The target was a Cupin 2 conserved barrel domain protein from bacteria: MQLQTGNLFSFEGTRGVDERIDMLVTGRHVNVERIVSMGHASPEGFWYDDSRAEWVVLLSGAAALEFEEDSMLHDMSPGDYVLIEPHCRHRVAWTHAEEPTVWLAIYCER

The starting binder was an antibody Fv: VH: QVQLQQSGPRLVRPSQTLSLTCAISGDSDPNGRFSVSWIRQSPSRGLEWLGRTVVSYKISNDYAVSVKSRITVNPDTSRNQFTLQLNSVTPEDTALYYCARSDGEGYRVSPSDFQYWGQGTLVTVSS VL: QSALTQPASVSGSPGQSITISCTGTSSDVSNLLNVNWYQQHPDKAPKVLLYENYNRASGVSSRFSGSKSGNTASLTISGLQAEDQADYHCSSDLNQTQAVFGGGTKLTVL

Predicted starting complex, target first:
Amino acid sequence: MQLQTGNLFSFEGTRGVDERIDMLVTGRHVNVERIVSMGHASPEGFWYDDSRAEWVVLLSGAAALEFEEDSMLHDMSPGDYVLIEPHCRHRVAWTHAEEPTVWLAIYCER
Amino acid sequence: QVQLQQSGPRLVRPSQTLSLTCAISGDSDPNGRFSVSWIRQSPSRGLEWLGRTVVSYKISNDYAVSVKSRITVNPDTSRNQFTLQLNSVTPEDTALYYCARSDGEGYRVSPSDFQYWGQGTLVTVSS
Amino acid sequence: QSALTQPASVSGSPGQSITISCTGTSSDVSNLLNVNWYQQHPDKAPKVLLYENYNRASGVSSRFSGSKSGNTASLTISGLQAEDQADYHCSSDLNQTQAVFGGGTKLTVL
Repeated sequence: MQLQTGNLFSFEGTRGVDERIDMLVTGRHVNVERIVSMGHASPEGFWYDDSRAEWVVLLSGAAALEFEEDSMLHDMSPGDYVLIEPHCRHRVAWTHAEEPTVWLAIYCER
Repeated sequence: QVQLQQSGPRLVRPSQTLSLTCAISGDSDPNGRFSVSWIRQSPSRGLEWLGRTVVSYKISNDYAVSVKSRITVNPDTSRNQFTLQLNSVTPEDTALYYCARSDGEGYRVSPSDFQYWGQGTLVTVSS
Repeated sequence: QSALTQPASVSGSPGQSITISCTGTSSDVSNLLNVNWYQQHPDKAPKVLLYENYNRASGVSSRFSGSKSGNTASLTISGLQAEDQADYHCSSDLNQTQAVFGGGTKLTVL
């Protein structure tokens, strides 16, 4: 049995203006990813629309999410999480420009 | 349904540039994120990933180390076309060339999840 | 040499189960978090069978299944049929932006 270990706060910078996204677990019904953002935001008019449910937690940094069906931004601080139902359209309104924002996202089939 | 159609010459002389185009049709999500990769196949090397264009917030290209000095991908997203250029070809570049597409899911566009494939273009490099 | 190793050939009789392996041979692919499988008949483009180790693509028979143990991902074909005679390829992430393929496996149905 091969033990797989790591540290969610260990990474080598961010990929230019693109987020760094690392797969951590691929299971039969669940995937886990770490996302690292630095000032990243979704452009105007862009919405993520995923067929899977997503549970996402902000581990460090700061950000805000926007949901198409909600008139207010959802600020996130370390420890905050959101359960995003399938096809619930959302976007990243902003992430901290000067410090890395580290997210953990868990996807599951419904 | 997404379909990939390839075009380009089948005979290229050594030292010239190989140029192939991949046209995508049937995509109903104009804001979708995806990548288009170029992959070639030969009896001696099997399938070999050459590079890709990622269409997301911005357009970016990634290239295999083995061809990095010779390859360029030219996206034309207004026409949904993606052109491979491979410079300074030799007979070792003779292969069956494919374009292939990966759709984004969640925040990620998989570099190796090739869901749709073009029909293939056999390119022969000879004098 | 490729970062992914497949056997050059395998064979089986109709009705049997066979397994094709895809083994990571470098640190870049050692945990095989994203292994994809393709079937290729003569003179045809590859067609995706499985993605992310376990998930069958649309329209793919449940006779095709994936598994992973240690640094080896496997494609199993149960109830082998004559039309399964083809080449089989695996791919995986070499890193966050690049892909790699195994050397391919020719399946002969006897």

The site spanned strands carrying I21, M23 and I35, together with loops that presented aromatic residues (F46, Y48) and charged ones (D18, D50, R52). Binder residues are prefixed H: or L: for the heavy or light chain, target residues have no prefix, and numbering is sequential along each chain. All structures and outcomes were computed, so they describe predicted binding and not measurements. Each design was compared with its parent sequence, the best one up to that point.

## Design 1: H:N31->V and H:Y107->N

H:N31->V changed a CDR-H1 residue that only grazed F46. H:Y107->N removed a CDR-H3 ring that lay against I35, Y48, E54 and the target's own Y107 and hydrogen-bonded to E54 and H90. The design ranked far lower. The valine made no stable contact, while the asparagine touched I35 and bonded to E33 and Y107. H:E105 also lost its salt bridge to R52. Asparagine may have been too short for this pocket, although neither mutation was tested alone.

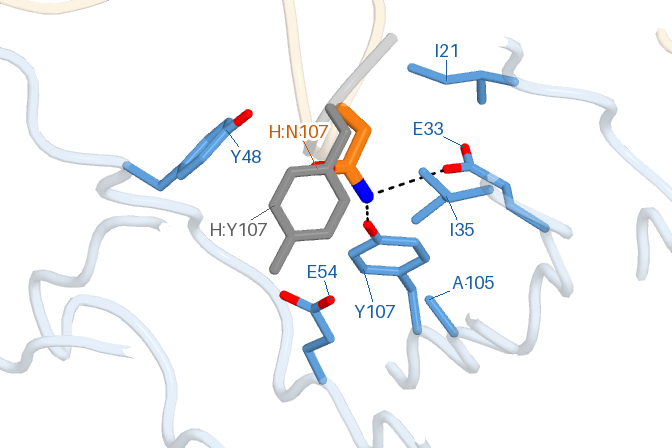
H:Y107->N near I35, Y48 and E54, with the old side chain gray, the new one orange and target residues blue. Dashes in these pictures mark polar contacts in a single prediction; only those that persist from model to model count as bonds in the text.

## Design 2: H:K58->Y

In CDR-H2, H:K58->Y replaced a lysine resting against V17. The mutation was predicted to be advantageous and was carried forward. Tyrosine kept that contact and added packing and a hydrogen bond with D18, probably because a ring with a hydroxyl suited adjacent nonpolar and acidic residues.

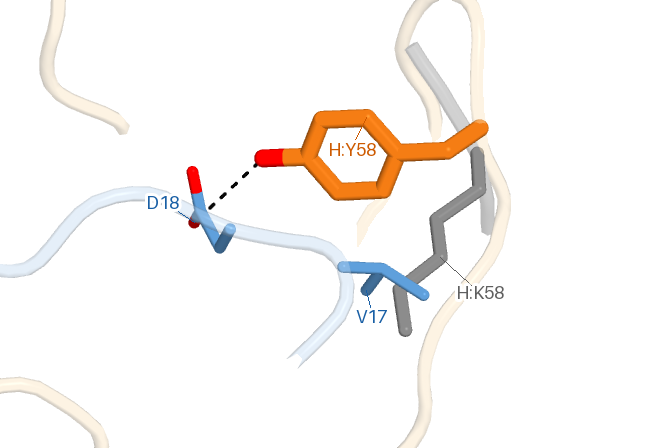
H:K58->Y beside V17 and D18.

## Design 3: H:Y58->M

H:Y58->M exchanged the ring on V17 and D18 for a flexible, nonpolar chain. A large predicted loss followed. Methionine retained only V17, suggesting that engagement of D18 mattered.

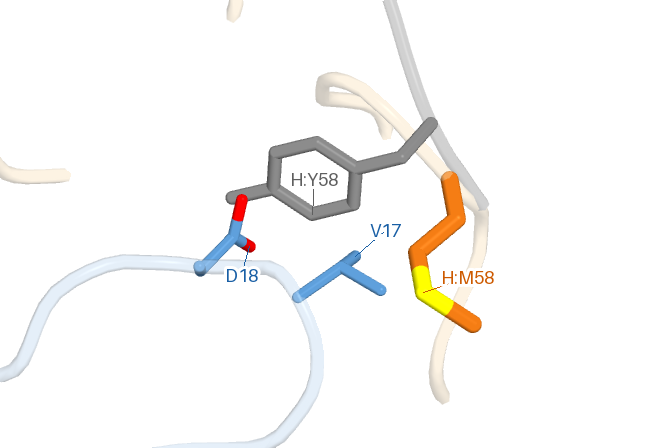
H:Y58->M beside V17 and D18.

## Design 4: H:Y57->I and H:Y58->N

H:Y57->I and H:Y58->N removed neighbouring tyrosines, the first lying against S42, P43 and F46 and the second against V17 and D18. Together they were predicted to be severely damaging. Isoleucine kept only P43, and asparagine touched V17 and bonded to its backbone but lost D18. The smaller side chains apparently covered too little of these loops.

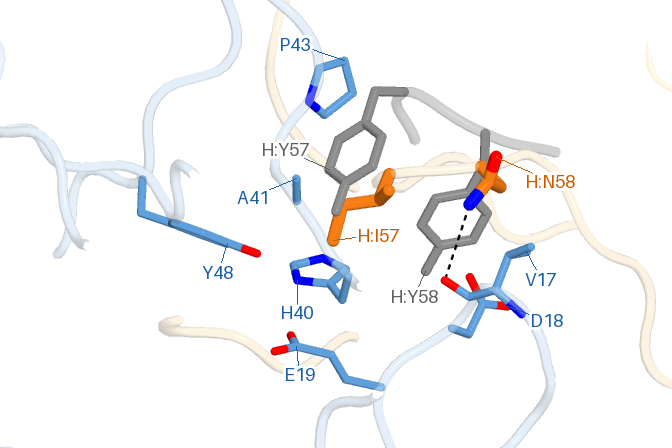
H:Y57->I and H:Y58->N near V17, D18 and P43.

## Design 5: H:R33->K

H:R33->K preserved the charge of a CDR-H1 residue that lay against F46 and Y48. The variant ranked far below the parent sequence and could not be placed reliably on the target. Positive charge alone seemed insufficient, perhaps because lysine lacks the flat guanidinium group with which arginine stacks on aromatic rings.

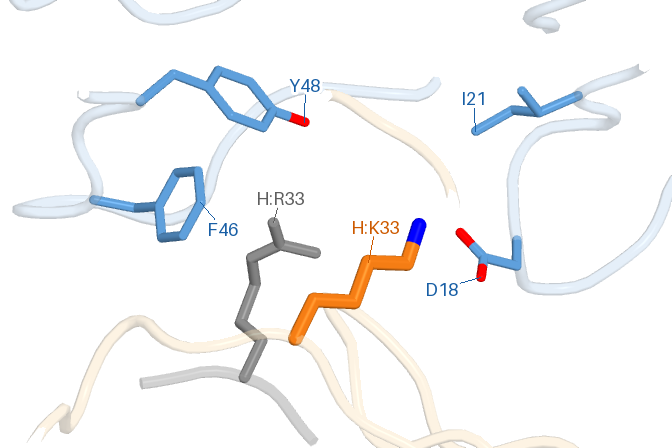
H:R33->K near F46 and Y48.

## Design 6: L:N31->R

In CDR-L1, L:N31->R replaced an asparagine that touched and hydrogen-bonded to Q4. This design ranked lower. Arginine found no lasting partner, although L:E52 gained a hydrogen bond to the target's N31. A short, neutral amide probably fitted Q4 better.

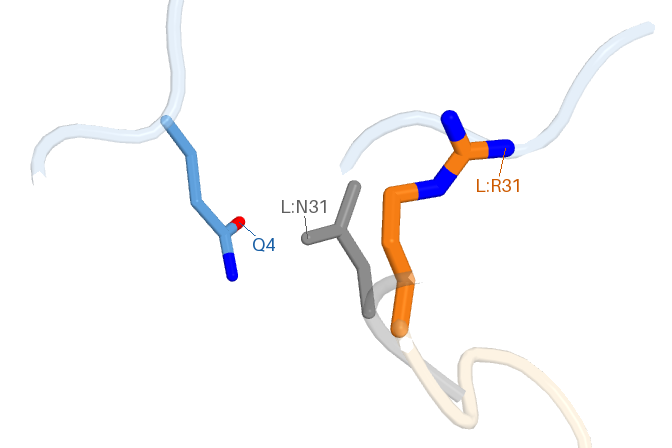
L:N31->R beside Q4.

## Design 7: H:Y57->W and L:L33->D

H:Y57->W enlarged the ring on S42, P43 and F46. L:L33->D replaced a CDR-L1 leucine that contacted M23 and L24 and bonded through its backbone to T26. The predicted loss was large, and the binding mode was left uncertain. Crowding by tryptophan or a charge beside nonpolar residues could each have contributed.

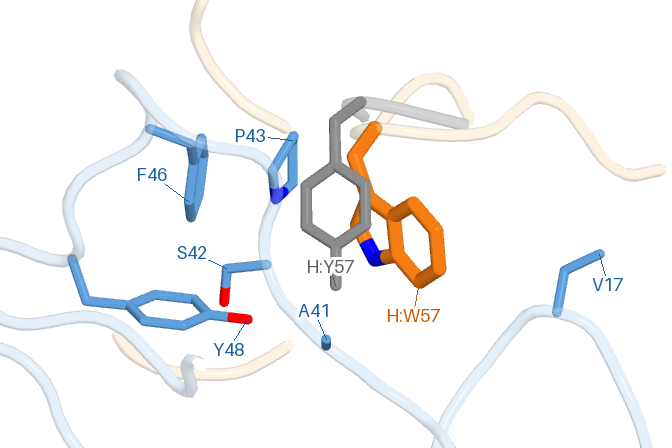
H:Y57->W, laid onto the parent's pose, near S42, P43 and F46.

## Design 8: H:Y58->L

H:Y58->L put a branched aliphatic side chain in place of the tyrosine on V17 and D18. It ranked much lower. Leucine lost V17 and merely brushed D18. As with methionine, hydrophobicity seemed a poor substitute for tyrosine's shape and hydroxyl.

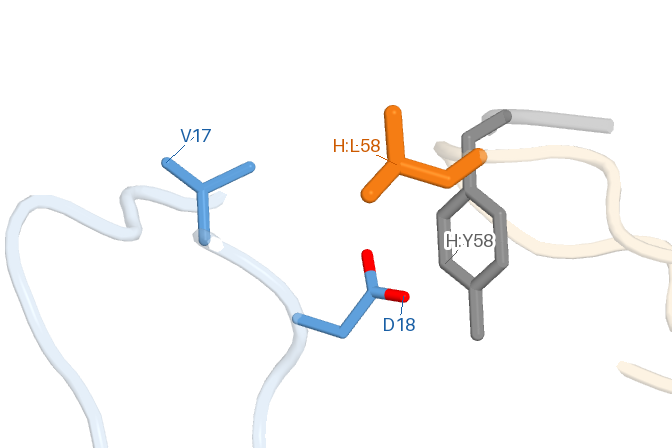
H:Y58->L beside V17 and D18.

## Design 9: H:E105->R and L:Q96->D

H:E105->R reversed a CDR-H3 charge that had paired with R52 but sat close to acidic D50. In CDR-L3, L:Q96->D replaced a glutamine that contacted R20 and I21 and bonded to the backbone of E19 and I21. The result was a predicted gain, and both mutations entered the parent sequence.

The aspartate formed salt bridges with R15 and R20 and kept the I21 backbone bond, despite lying near D22. The arginine only skimmed D50 and R52, while H:Y57 gained a hydrogen bond to H40. The new salt bridges and relief of repulsion from D50 were both plausible causes, and their effects could not be separated.

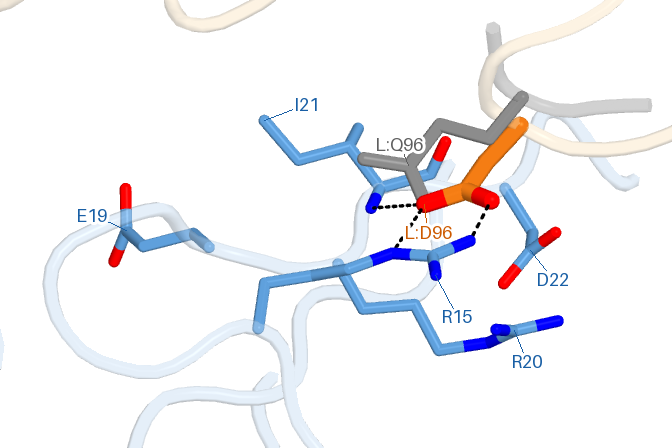
L:Q96->D among R15, R20, I21 and D22.

## Design 10: H:R33->V

H:R33->V shortened the side chain lying across F46 and Y48. This was predicted to be strongly damaging. Valine reached only F46, and H:Y57 lost its contacts with S42 and F46 and its bond to H40. The arginine may therefore have helped to seat that tyrosine.

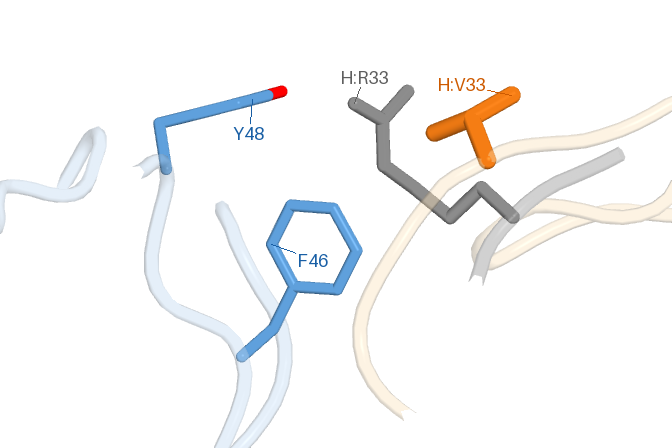
H:R33->V beside F46 and Y48.

## Design 11: H:R105->D

H:R105->D placed an acid where arginine lightly touched D50 and R52. The design ranked far lower and yielded no dependable model of the complex. Repulsion from D50 was a possible cause, since the earlier glutamate had also sat near that residue.

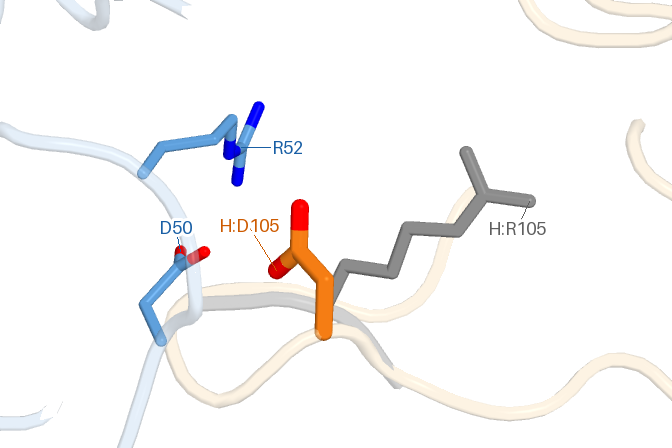
H:R105->D, laid onto the parent's pose, near D50 and R52.

## Design 12: H:R33->T and L:T97->N

H:R33->T removed the arginine on F46 and Y48, and L:T97->N altered a CDR-L3 residue in marginal contact with R15. The pair gave a large predicted loss. The complex was too uncertain for contacts to be assigned. The result agreed with earlier replacements of H:R33, but a light-chain contribution could not be excluded.

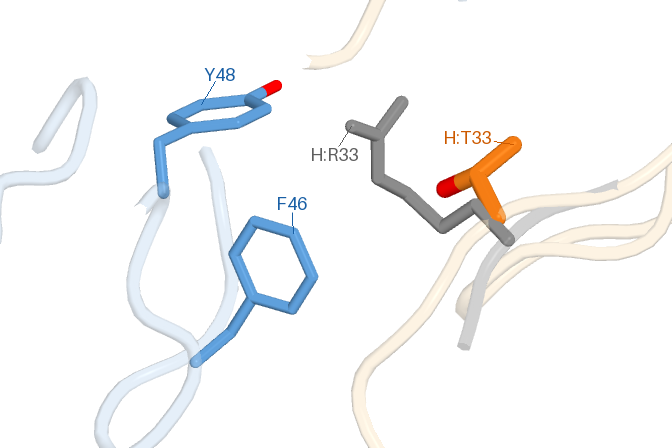
H:R33->T, laid onto the parent's pose, beside F46 and Y48.

## Design 13: L:Y54->M

In CDR-L2, L:Y54->M replaced a ring resting on G27 and R28. The mutation was predicted to be damaging. Methionine kept both contacts, but L:N53 lost its hydrogen bond to the T26 backbone. The more rigid tyrosine may have held this loop in position.

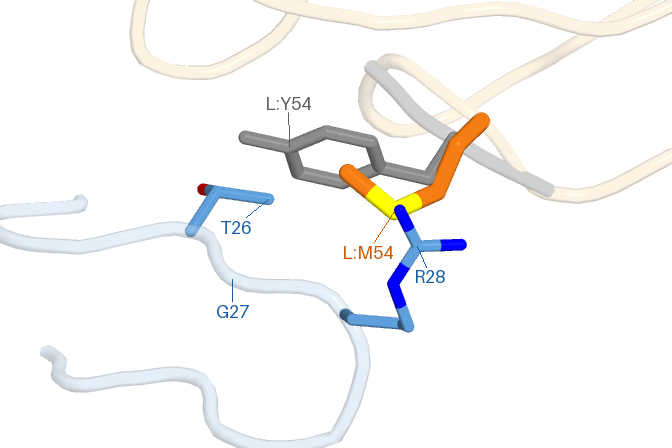
L:Y54->M near T26, G27 and R28.

## Design 14: H:S60->N and L:N31->D

H:S60->N enlarged a CDR-H2 serine hydrogen-bonded to D18, while L:N31->D put a charge on the residue touching Q4. The combination ranked far below its parent. Both new side chains made only faint contact, and L:D96 lost its packing with R20 and its bond to I21. Either position may have required a close polar fit.

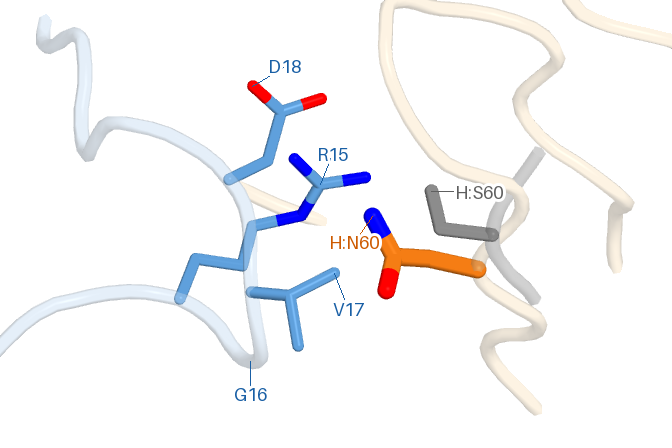
H:S60->N near V17 and D18.

## Design 15: L:N53->Q and L:D96->G

L:N53->Q lengthened the CDR-L2 amide bonded to the T26 backbone, and L:D96->G removed the carboxylate paired with R15 and R20. A large predicted loss resulted. Glutamine still touched T26 but without the hydrogen bond, and glycine made no persistent contact. The missing polar interactions probably accounted for the loss, in unknown proportions.

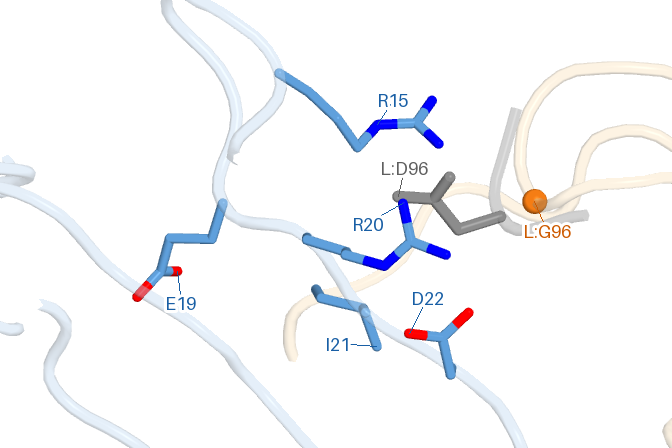
L:D96->G near R15, R20 and I21.

## Design 16: H:R33->N

H:R33->N substituted a small amide for the arginine against F46 and Y48. It ranked lower. Asparagine scarcely reached either ring, again suggesting a need for arginine's length and flat end. The contacts did not explain why this loss was milder than with lysine or valine.

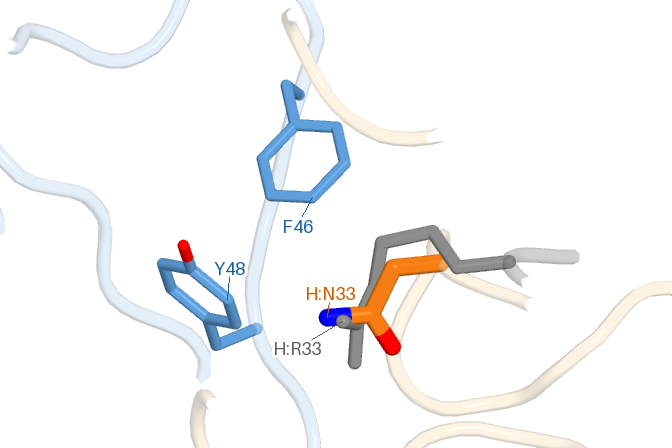
H:R33->N beside F46 and Y48.

## Design 17: H:Y107->R

H:Y107->R replaced the CDR-H3 tyrosine that sat among I35, Y48 and Y107 and bonded to E54 and H90. The design ranked higher, and the mutation was kept. Arginine gave up those bonds but retained I35 and Y48, reached W103 and formed a salt bridge with E19. Unlike asparagine, it was apparently long enough to fill the pocket while also pairing with an acid.

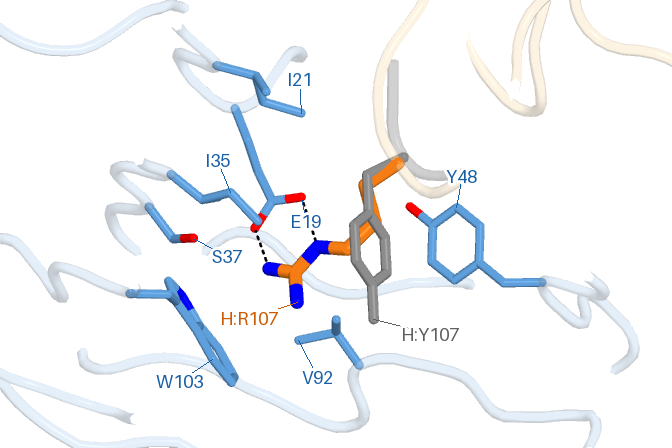
H:Y107->R among E19, I35, Y48 and W103.

## The resulting interface

Design 17 was the best overall and ranked far above the start. It carried H:K58->Y, H:E105->R, H:Y107->R and L:Q96->D: VH: QVQLQQSGPRLVRPSQTLSLTCAISGDSDPNGRFSVSWIRQSPSRGLEWLGRTVVSYYISNDYAVSVKSRITVNPDTSRNQFTLQLNSVTPEDTALYYCARSDGRGRRVSPSDFQYWGQGTLVTVSS VL: QSALTQPASVSGSPGQSITISCTGTSSDVSNLLNVNWYQQHPDKAPKVLLYENYNRASGVSSRFSGSKSGNTASLTISGLQAEDQADYHCSSDLNDTQAVFGGGTKLTVL

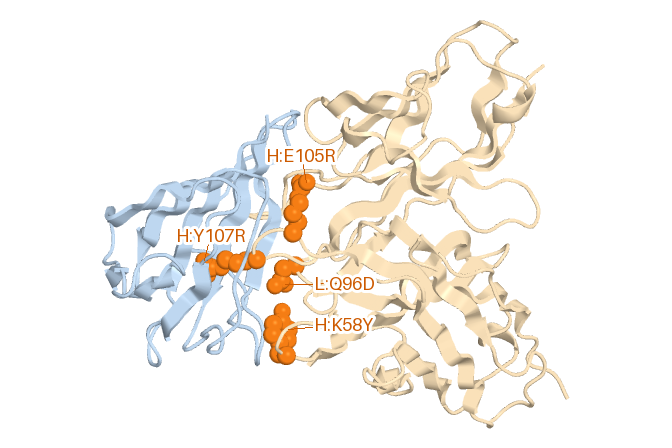
The whole final complex, with the target pale blue, the binder pale orange and side chains that differ from the start as orange spheres.

The predictions favored a heavy chain that met the target's aromatic and nonpolar surfaces with long or flat side chains. H:R33 lay on F46 and Y48, H:R107 joined packing on I35, Y48 and W103 to a salt bridge with E19, and H:Y58 covered V17 and D18. In the light chain, they favored an aromatic ring at L:54, against G27 and R28, and a small, neutral amide at L:31, beside Q4.

Less certain preferences, drawn from paired mutations, were an acid at L:96 for R15 and R20, tyrosine at H:57 for S42, P43 and F46, and short hydrogen-bonding residues at H:60 and L:53 for D18 and T26, respectively. The predictions argued against replacing H:R33, even with lysine, against aliphatic residues at H:58, against aspartate at H:105 near D50, and probably against a short side chain at H:107.